Student: The target is a multiubiquitin domain-containing protein from Alphaproteobacteria: MPSQFQFNVNGVEYVTNDQLVSGREIRTAANLVPSSDFVLIELGDKTSRSVGLEEMVDLSQGTGAFLSFEGDRVFTLTINERGYEWGSATISAANIRRYASIPEDHDLFLDNDADKPIEADGEVNLGRKGAERIVSKPKEKVKIFVNTREKFVDPGRISFSQVVRLAFPELPVGPNTSFTVSYLKGPDDKPEGTLVEGESVKVRKGMRFNVSATDKS

The starting design is a 71-residue minibinder: QEELRELRRMLREVRREVQRALRNPGNKEAYYRKFRQAREFVREHPNEEIQEEFVRFYRRMRFYFRRIDRQ

The two are predicted to dock like this:
Amino acid sequence: MPSQFQFNVNGVEYVTNDQLVSGREIRTAANLVPSSDFVLIELGDKTSRSVGLEEMVDLSQGTGAFLSFEGDRVFTLTINERGYEWGSATISAANIRRYASIPEDHDLFLDNDADKPIEADGEVNLGRKGAERIVSKPKEKVKIFVNTREKFVDPGRISFSQVVRLAFPELPVGPNTSFTVSYLKGPDDKPEGTLVEGESVKVRKGMRFNVSATDKS
Amino acid sequence: QEELRELRRMLREVRREVQRALRNPGNKEAYYRKFRQAREFVREHPNEEIQEEFVRFYRRMRFYFRRIDRQ
Repeated sequence: MPSQFQFNVNGVEYVTNDQLVSGREIRTAANLVPSSDFVLIELGDKTSRSVGLEEMVDLSQGTGAFLSFEGDRVFTLTINERGYEWGSATISAANIRRYASIPEDHDLFLDNDADKPIEADGEVNLGRKGAERIVSKPKEKVKIFVNTREKFVDPGRISFSQVVRLAFPELPVGPNTSFTVSYLKGPDDKPEGTLVEGESVKVRKGMRFNVSATDKS
Repeated sequence: QEELRELRRMLREVRREVQRALRNPGNKEAYYRKFRQAREFVREHPNEEIQEEFVRFYRRMRFYFRRIDRQ
């Protein structure tokens, strides 16, 4: 059998007959030469870790997934008190969420600035003092009313189908039932309106939805 | 087999150099050299017993290797 092990670097797949490969060999296979010009990061479940040039990786264990960065500096950070390593002076919020397994219903914060969430499309500067500690916290639920009943929902947008389910949690949704959804006290750009199937609207604290069900038989 | 006995001798040398490097980071180049020699031996003798012995050794020592690399 010519090859038995796989790994990927920057999303590109490679194969080898060796179960143990050095960080130099991984770089060379991915045409990252001279190898000393690149930082290599091994990605895992709630881990990211630099791989040295002479350090061996056991391809029968772990994810076999790597990222490379031009340069020679490894940066560190903690996310929820776990240590991570990175190869660039900045790390995106998307990468933090992905490699620390941060749930979608959580916000990220710099530990020294817990009042300002890190934007979903934002980045964290790892070279700044105090920017290397990140924590996540559950998003605060927003109180709304659906047919006069209090409901607590995630901030952001709520869809037609989500509102209908809140109004009629036990009702089977089928082709013989149509729903009308309207709202008051909505977002500033459209404080009142209706929703149709496939639409969504930004949630506001105290927003009031009215949902009617009509049998189409 | 004679090849496995030679590998085990080489790995004992690697372990010795690991212990020296853990005590004094200035000694880590000798560890890298001995480890590289053992790996080249494994590549020159590509049978399952040799490969398994080398992987088993690496797994046993991985924590120490990482510690030295991070010094």

How does it sit?

Tutor: Its second and third helices cover target Leu20 and Met56, while its arginines pair with target Asp18, Glu25, Asp58 and Glu85. All structures and binding verdicts here are predictions from modeled interfaces, not measurements. I call the best design so far the template.

Student: Binder Phe54 and Val55 rest on target Leu20, the valine also on Gln19. Does a Phe54Ala, Val55Thr variant bind more or less avidly?

Tutor: Less avidly, by prediction, with no reliable placement. A smaller, more polar surface probably covers the leucine poorly.

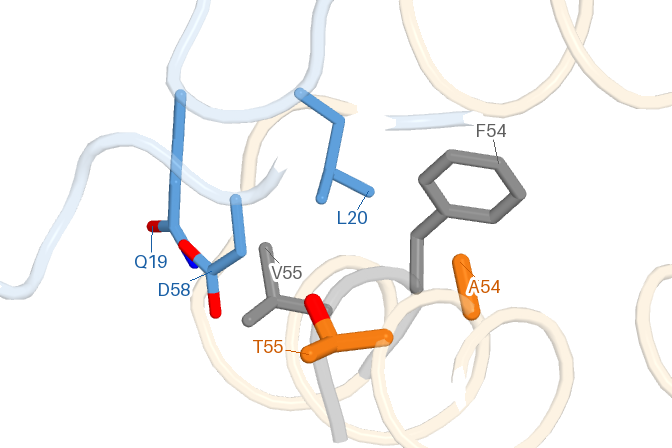
Phe54Ala and Val55Thr by target Gln19, Leu20 and Asp58, with old side chains gray, new ones orange and target residues blue. In every panel, a dashed line is a polar contact in that particular model; the text counts only contacts that most of the models share.

Student: Binder Arg39 pairs with target Glu25, Tyr58 covers Leu20 and Met56, Arg59 pairs with Asp58, and Arg66 nears Arg49. Is Arg39Leu, Tyr58Phe, Arg59Ser, Arg66Glu a gain or a loss?

Tutor: A predicted loss, with uncertain docking. Giving up salt bridges may be responsible.

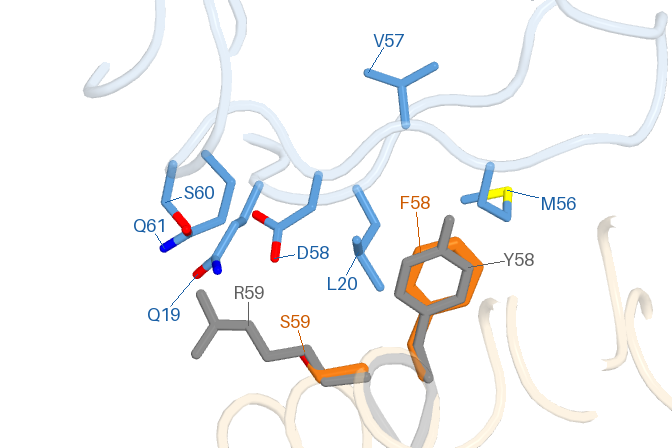
Arg59Ser and Tyr58Phe, overlaid on the template's pose, near target Leu20, Met56 and Asp58.

Student: What happens with Tyr58Asn and Arg62Phe? The tyrosine also hydrogen-bonds to target Met56's backbone, and the arginine nears target Arg49.

Tutor: Modeled binding weakens, and no convincing pose emerges. Asparagine probably cannot match the ring's packing, though either replacement could contribute.

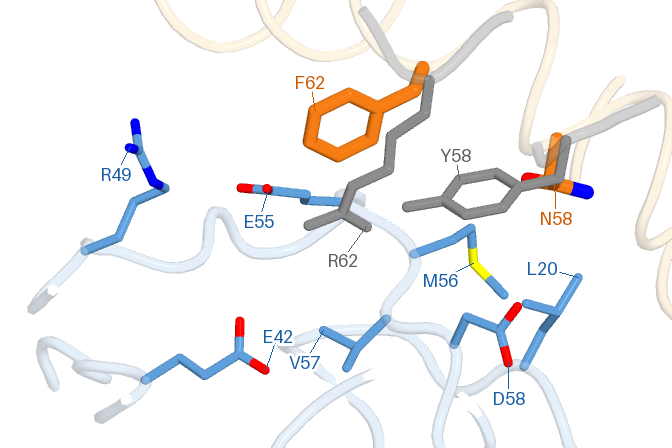
Tyr58Asn and Arg62Phe near target Leu20, Arg49 and Met56.

Student: Binder Tyr32 touches target Glu54, and Asp69 lies against the like-charged target Glu55. How avidly does Tyr32Phe, Asp69Asn bind?

Tutor: About equally, the model says, so the template stays. Both contacts persist, suggesting that neither hydroxyl nor charge matters much here.

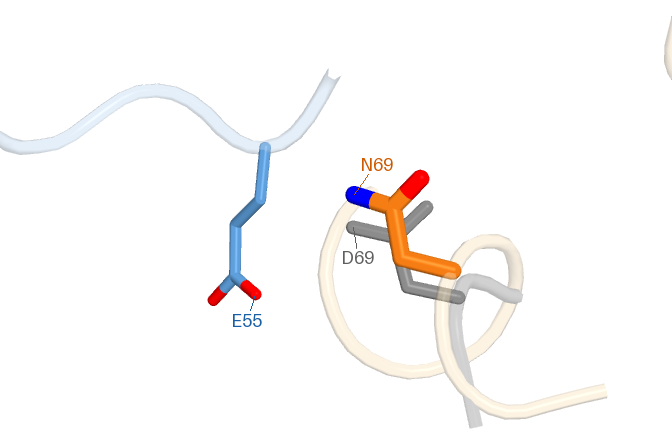
Asp69Asn beside target Glu55.

Student: Gain or loss for Tyr32Phe and Asp69Glu with Phe35Met, whose original ring touches target Met56?

Tutor: A predicted wash. Phe32 and Glu69 keep their partners, while Met35 makes no lasting contact, apparently at little cost.

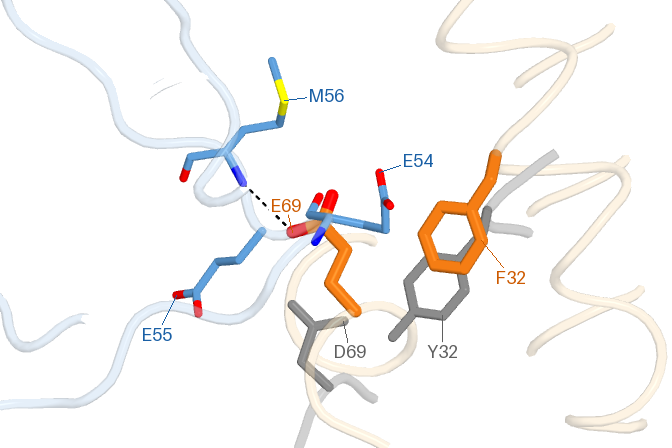
Asp69Glu and Tyr32Phe near target Glu54, Glu55 and Met56.

Student: Binder Arg43 bridges target Asp18 and Glu25. What happens with Phe35Val, Arg43Phe and Asp69Arg?

Tutor: Predicted binding falls, with no dependable pose. Phenylalanine cannot pair with those acids, one plausible cause among several.

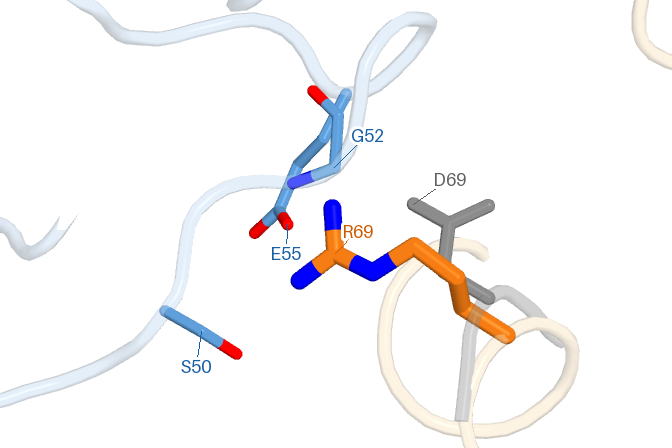
Asp69Arg, overlaid on the template's pose, near target Ser50 and Glu55.

Student: Is Arg43Asn with Arg66Glu more or less avid? Those arginines face the target's acid pair and its Arg49, respectively.

Tutor: Less avid in the model, and not reliably placed. Any benefit from an acid near target Arg49 seemingly fails to offset losing Arg43's bridges.

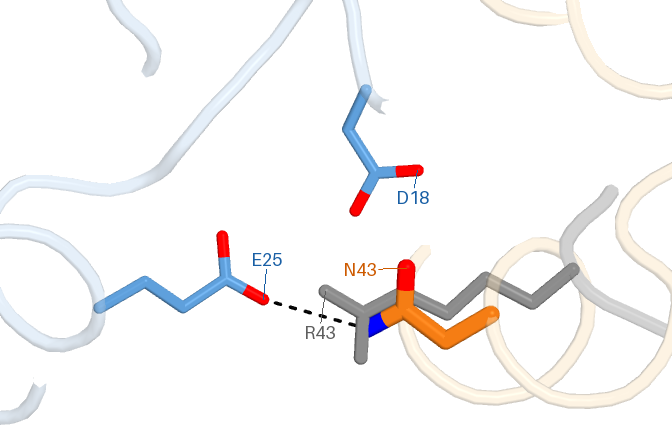
Arg43Asn beside target Asp18 and Glu25.

Student: Both old residues in Arg39Ala, Tyr58Phe touch target Met56, and the arginine bridges Glu25. Gain or loss?

Tutor: A computed loss, with docking again unresolved. Alanine offers neither charge nor reach, but the tyrosine's hydroxyl is gone too.

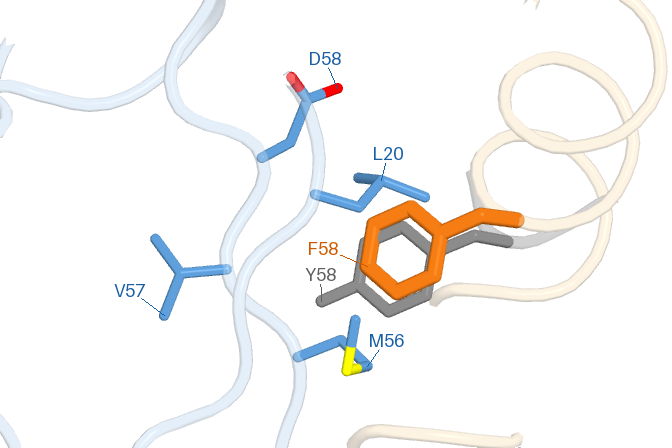
Tyr58Phe near target Leu20, Met56 and Asp58.

Student: What happens with Tyr58Phe alone, removing the hydroxyl near target Met56's backbone?

Tutor: Predicted binding is roughly unchanged, so the template stays. The hydrogen bond goes, but the ring still covers target Leu20 and Met56. That points to Arg39Ala as the previous variant's problem.

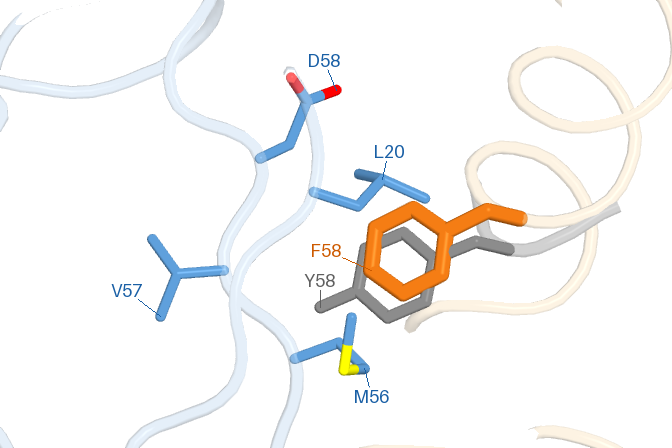
Tyr58Phe alone near target Leu20 and Met56.

Student: How avidly does Tyr32Phe, Arg39Lys, Asp69Asn bind? The old residues meet target Glu54, Glu25 and Met56, and Glu55, respectively.

Tutor: More avidly, by prediction, and it becomes the template. Lys39 keeps the arginine's contacts, adds a salt bridge to target Asp18 and hydrogen-bonds to target Leu20's backbone. The other two replacements were neutral together, so lysine probably earns the credit, its compact charged tip suiting this acidic spot.

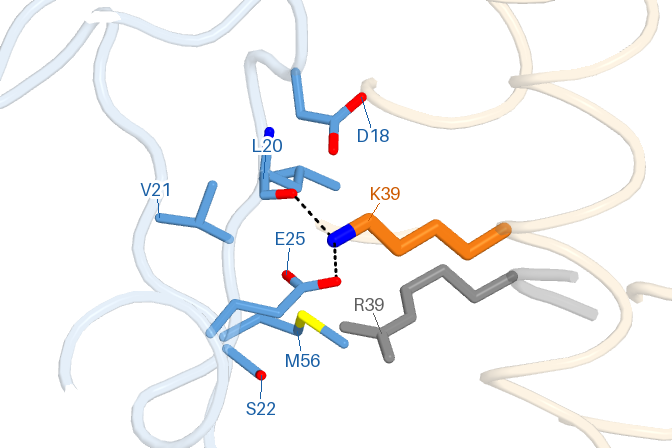
Arg39Lys among target Asp18, Leu20, Glu25 and Met56.

Student: Is Tyr58Phe, at the ring over target Leu20 and Met56, a gain or a loss on this template?

Tutor: A predicted gain, and it is carried forward. The ring keeps its packing and loses the backbone hydrogen bond, as before, so the contacts don't explain the different outcome.

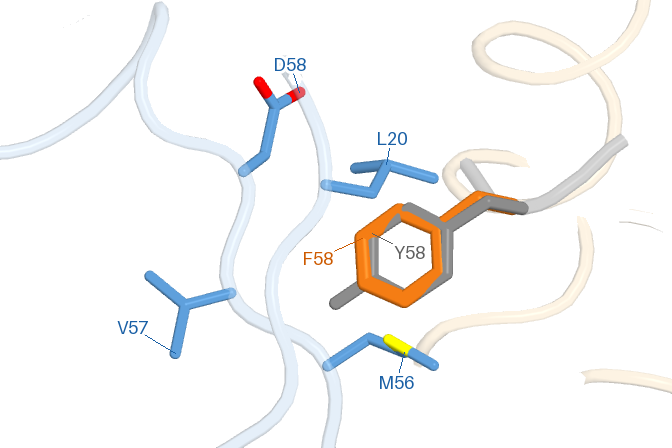
Tyr58Phe beside target Leu20, Met56 and Asp58.

Student: What happens with Phe35Leu and Lys39Arg? Both old residues touch target Met56, and the lysine bridges Asp18 and Glu25.

Tutor: Modeled binding weakens. Arginine reproduces lysine's contacts here, while Leu35 only grazes target Met56. Poorer packing may contribute, but the replacements aren't separated.

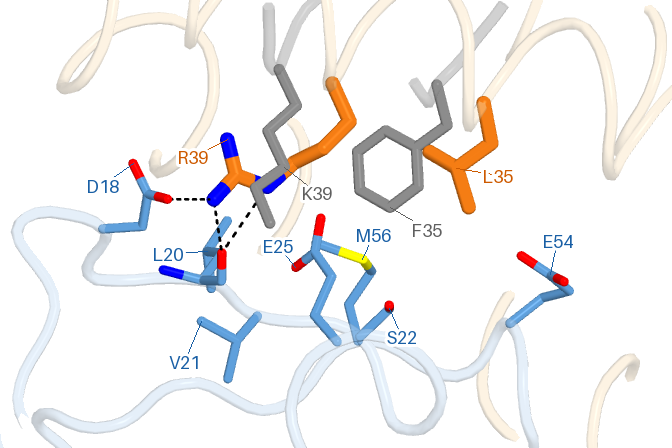
Lys39Arg and Phe35Leu near target Asp18, Glu25 and Met56.

Student: And Lys39Glu alone, between those same target acids: more or less avid?

Tutor: Far less avid, by prediction, with no credible pose. Reversing the charge presumably turns attraction into repulsion.

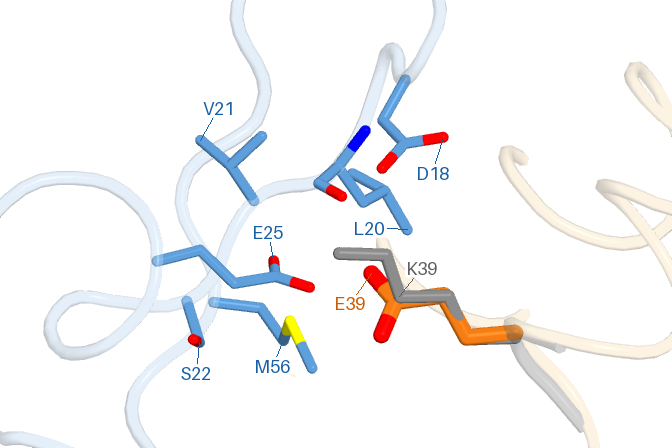
Lys39Glu, overlaid on the template's pose, near target Asp18 and Glu25.

Student: Binder Phe35 touches target Met56, Val55 touches Gln19, Arg59 bridges Asp58, and Arg70 bridges Glu85. Gain or loss for Phe35Val, Val55Arg, Arg59Asn, Arg70Tyr?

Tutor: A large predicted loss, without a settled placement. Removing salt bridges and crowding the valine's site could both hurt.

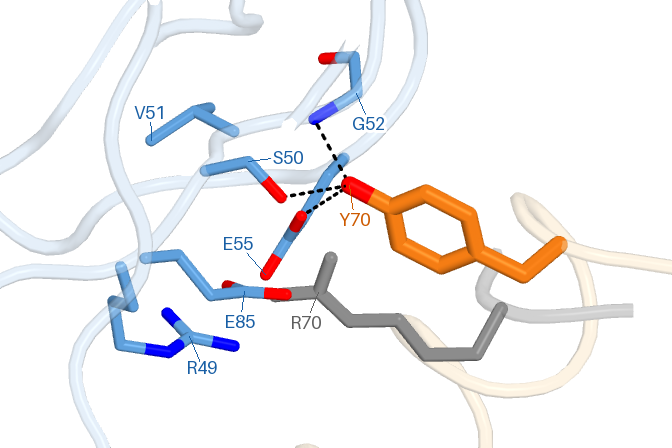
Arg70Tyr near target Arg49, Ser50 and Glu85.

Student: What happens with Phe35Trp, Lys39Phe, Arg59Leu and Arg66Thr? The old residues meet target Met56, the acid pair, Asp58 and Arg49, respectively.

Tutor: Computed binding drops sharply, and the pose is uncertain. Greasy side chains at 39 and 59 probably leave target acids without partners.

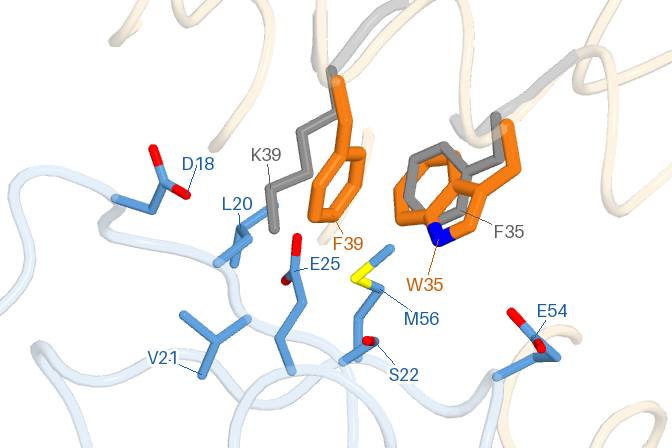
Lys39Phe and Phe35Trp, overlaid on the template's pose, near target Asp18, Glu25 and Met56.

Student: How avidly does Phe35Leu, Phe54Trp, Phe58Tyr, Arg59Val bind? The old rings cover target Leu20 and Met56, and the arginine holds Asp58 and Ser60.

Tutor: Less avidly, the model says. Trp54 reaches both hydrophobic residues and Tyr58 regains its hydrogen bond, but Leu35 only brushes target Glu54 and Val59 loses its partners. Those losses may outweigh the additions.

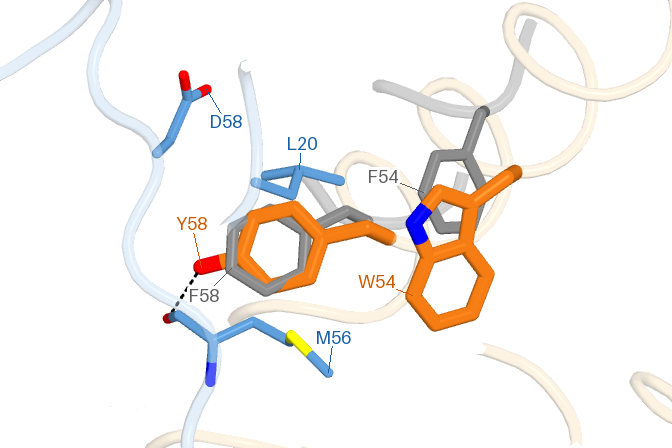
Phe58Tyr and Phe54Trp near target Leu20, Met56 and Asp58.

Student: Binder Phe35 rests on target Met56, and Arg62 now hydrogen-bonds to target Gln61. Is Phe35Met, Arg62Leu a gain or a loss?

Tutor: A predicted gain, giving a new template. Flexible Met35 touches target Met56 this time, and Leu62 has no regular partner. The contacts offer no clear explanation, and neither replacement can be credited alone.

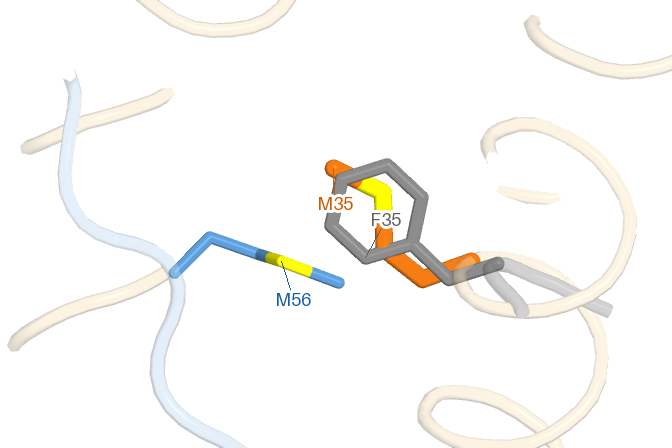
Phe35Met beside target Met56.

Student: What happens with Asn24Asp, Tyr31Phe, Gln51Asn and Phe54Trp? The first two sites make no lasting contact, Gln51 hydrogen-bonds to target Gln19, and Phe54 touches target Leu20.

Tutor: Predicted binding improves, and all four are kept. Asn51 and Trp54 retain those partners, while Asp24 and Phe31 still have none. The larger ring may cover the leucine better, though it also appeared in a weaker variant.

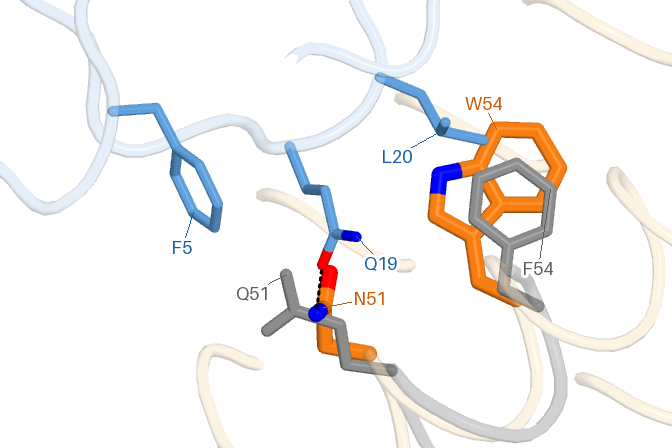
Phe54Trp and Gln51Asn near target Phe5, Gln19 and Leu20.

Student: Which design is best overall?

Tutor: That last variant, predicted to bind far better than the start, with a confidently modeled interface: QEELRELRRMLREVRREVQRALRDPGNKEAFFRKMRQAKEFVREHPNEEINEEWVRFFRRMLFYFRRINRQ

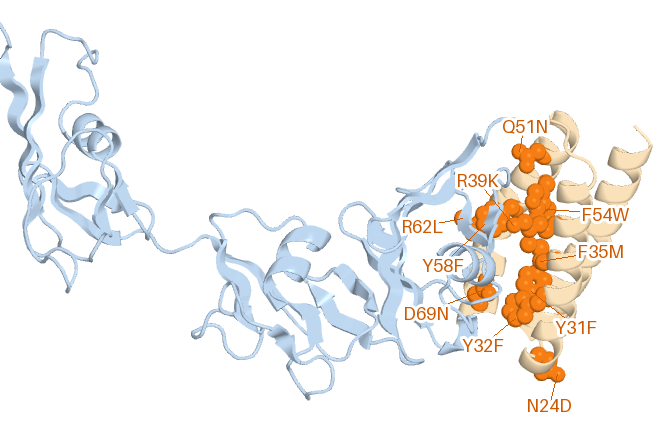
The final complex, target pale blue and binder pale orange, with side chains that differ from the start as orange spheres.

Student: What does this target want from a binder?

Tutor: The predictions favor an aromatic core bordered by positive charges. Rings at binder positions 54 and 58 cover target Leu20, with Phe58 also on Met56 and needing no hydroxyl. Lys39 and Arg43 pair with target Asp18 and Glu25, Arg59 with Asp58, and Arg70 with Glu85. At the edges, binder Asn51 and Val55 meet target Gln19, Arg36 pairs with Glu54, and positions 32 and 69 tolerate conservative replacements.

Above all, the predictions argue against an acid at binder position 39. They also disfavor shrinking the core rings, removing the charges at 39, 43 or 59, and putting valine or leucine at 35, though that evidence comes from combined replacements.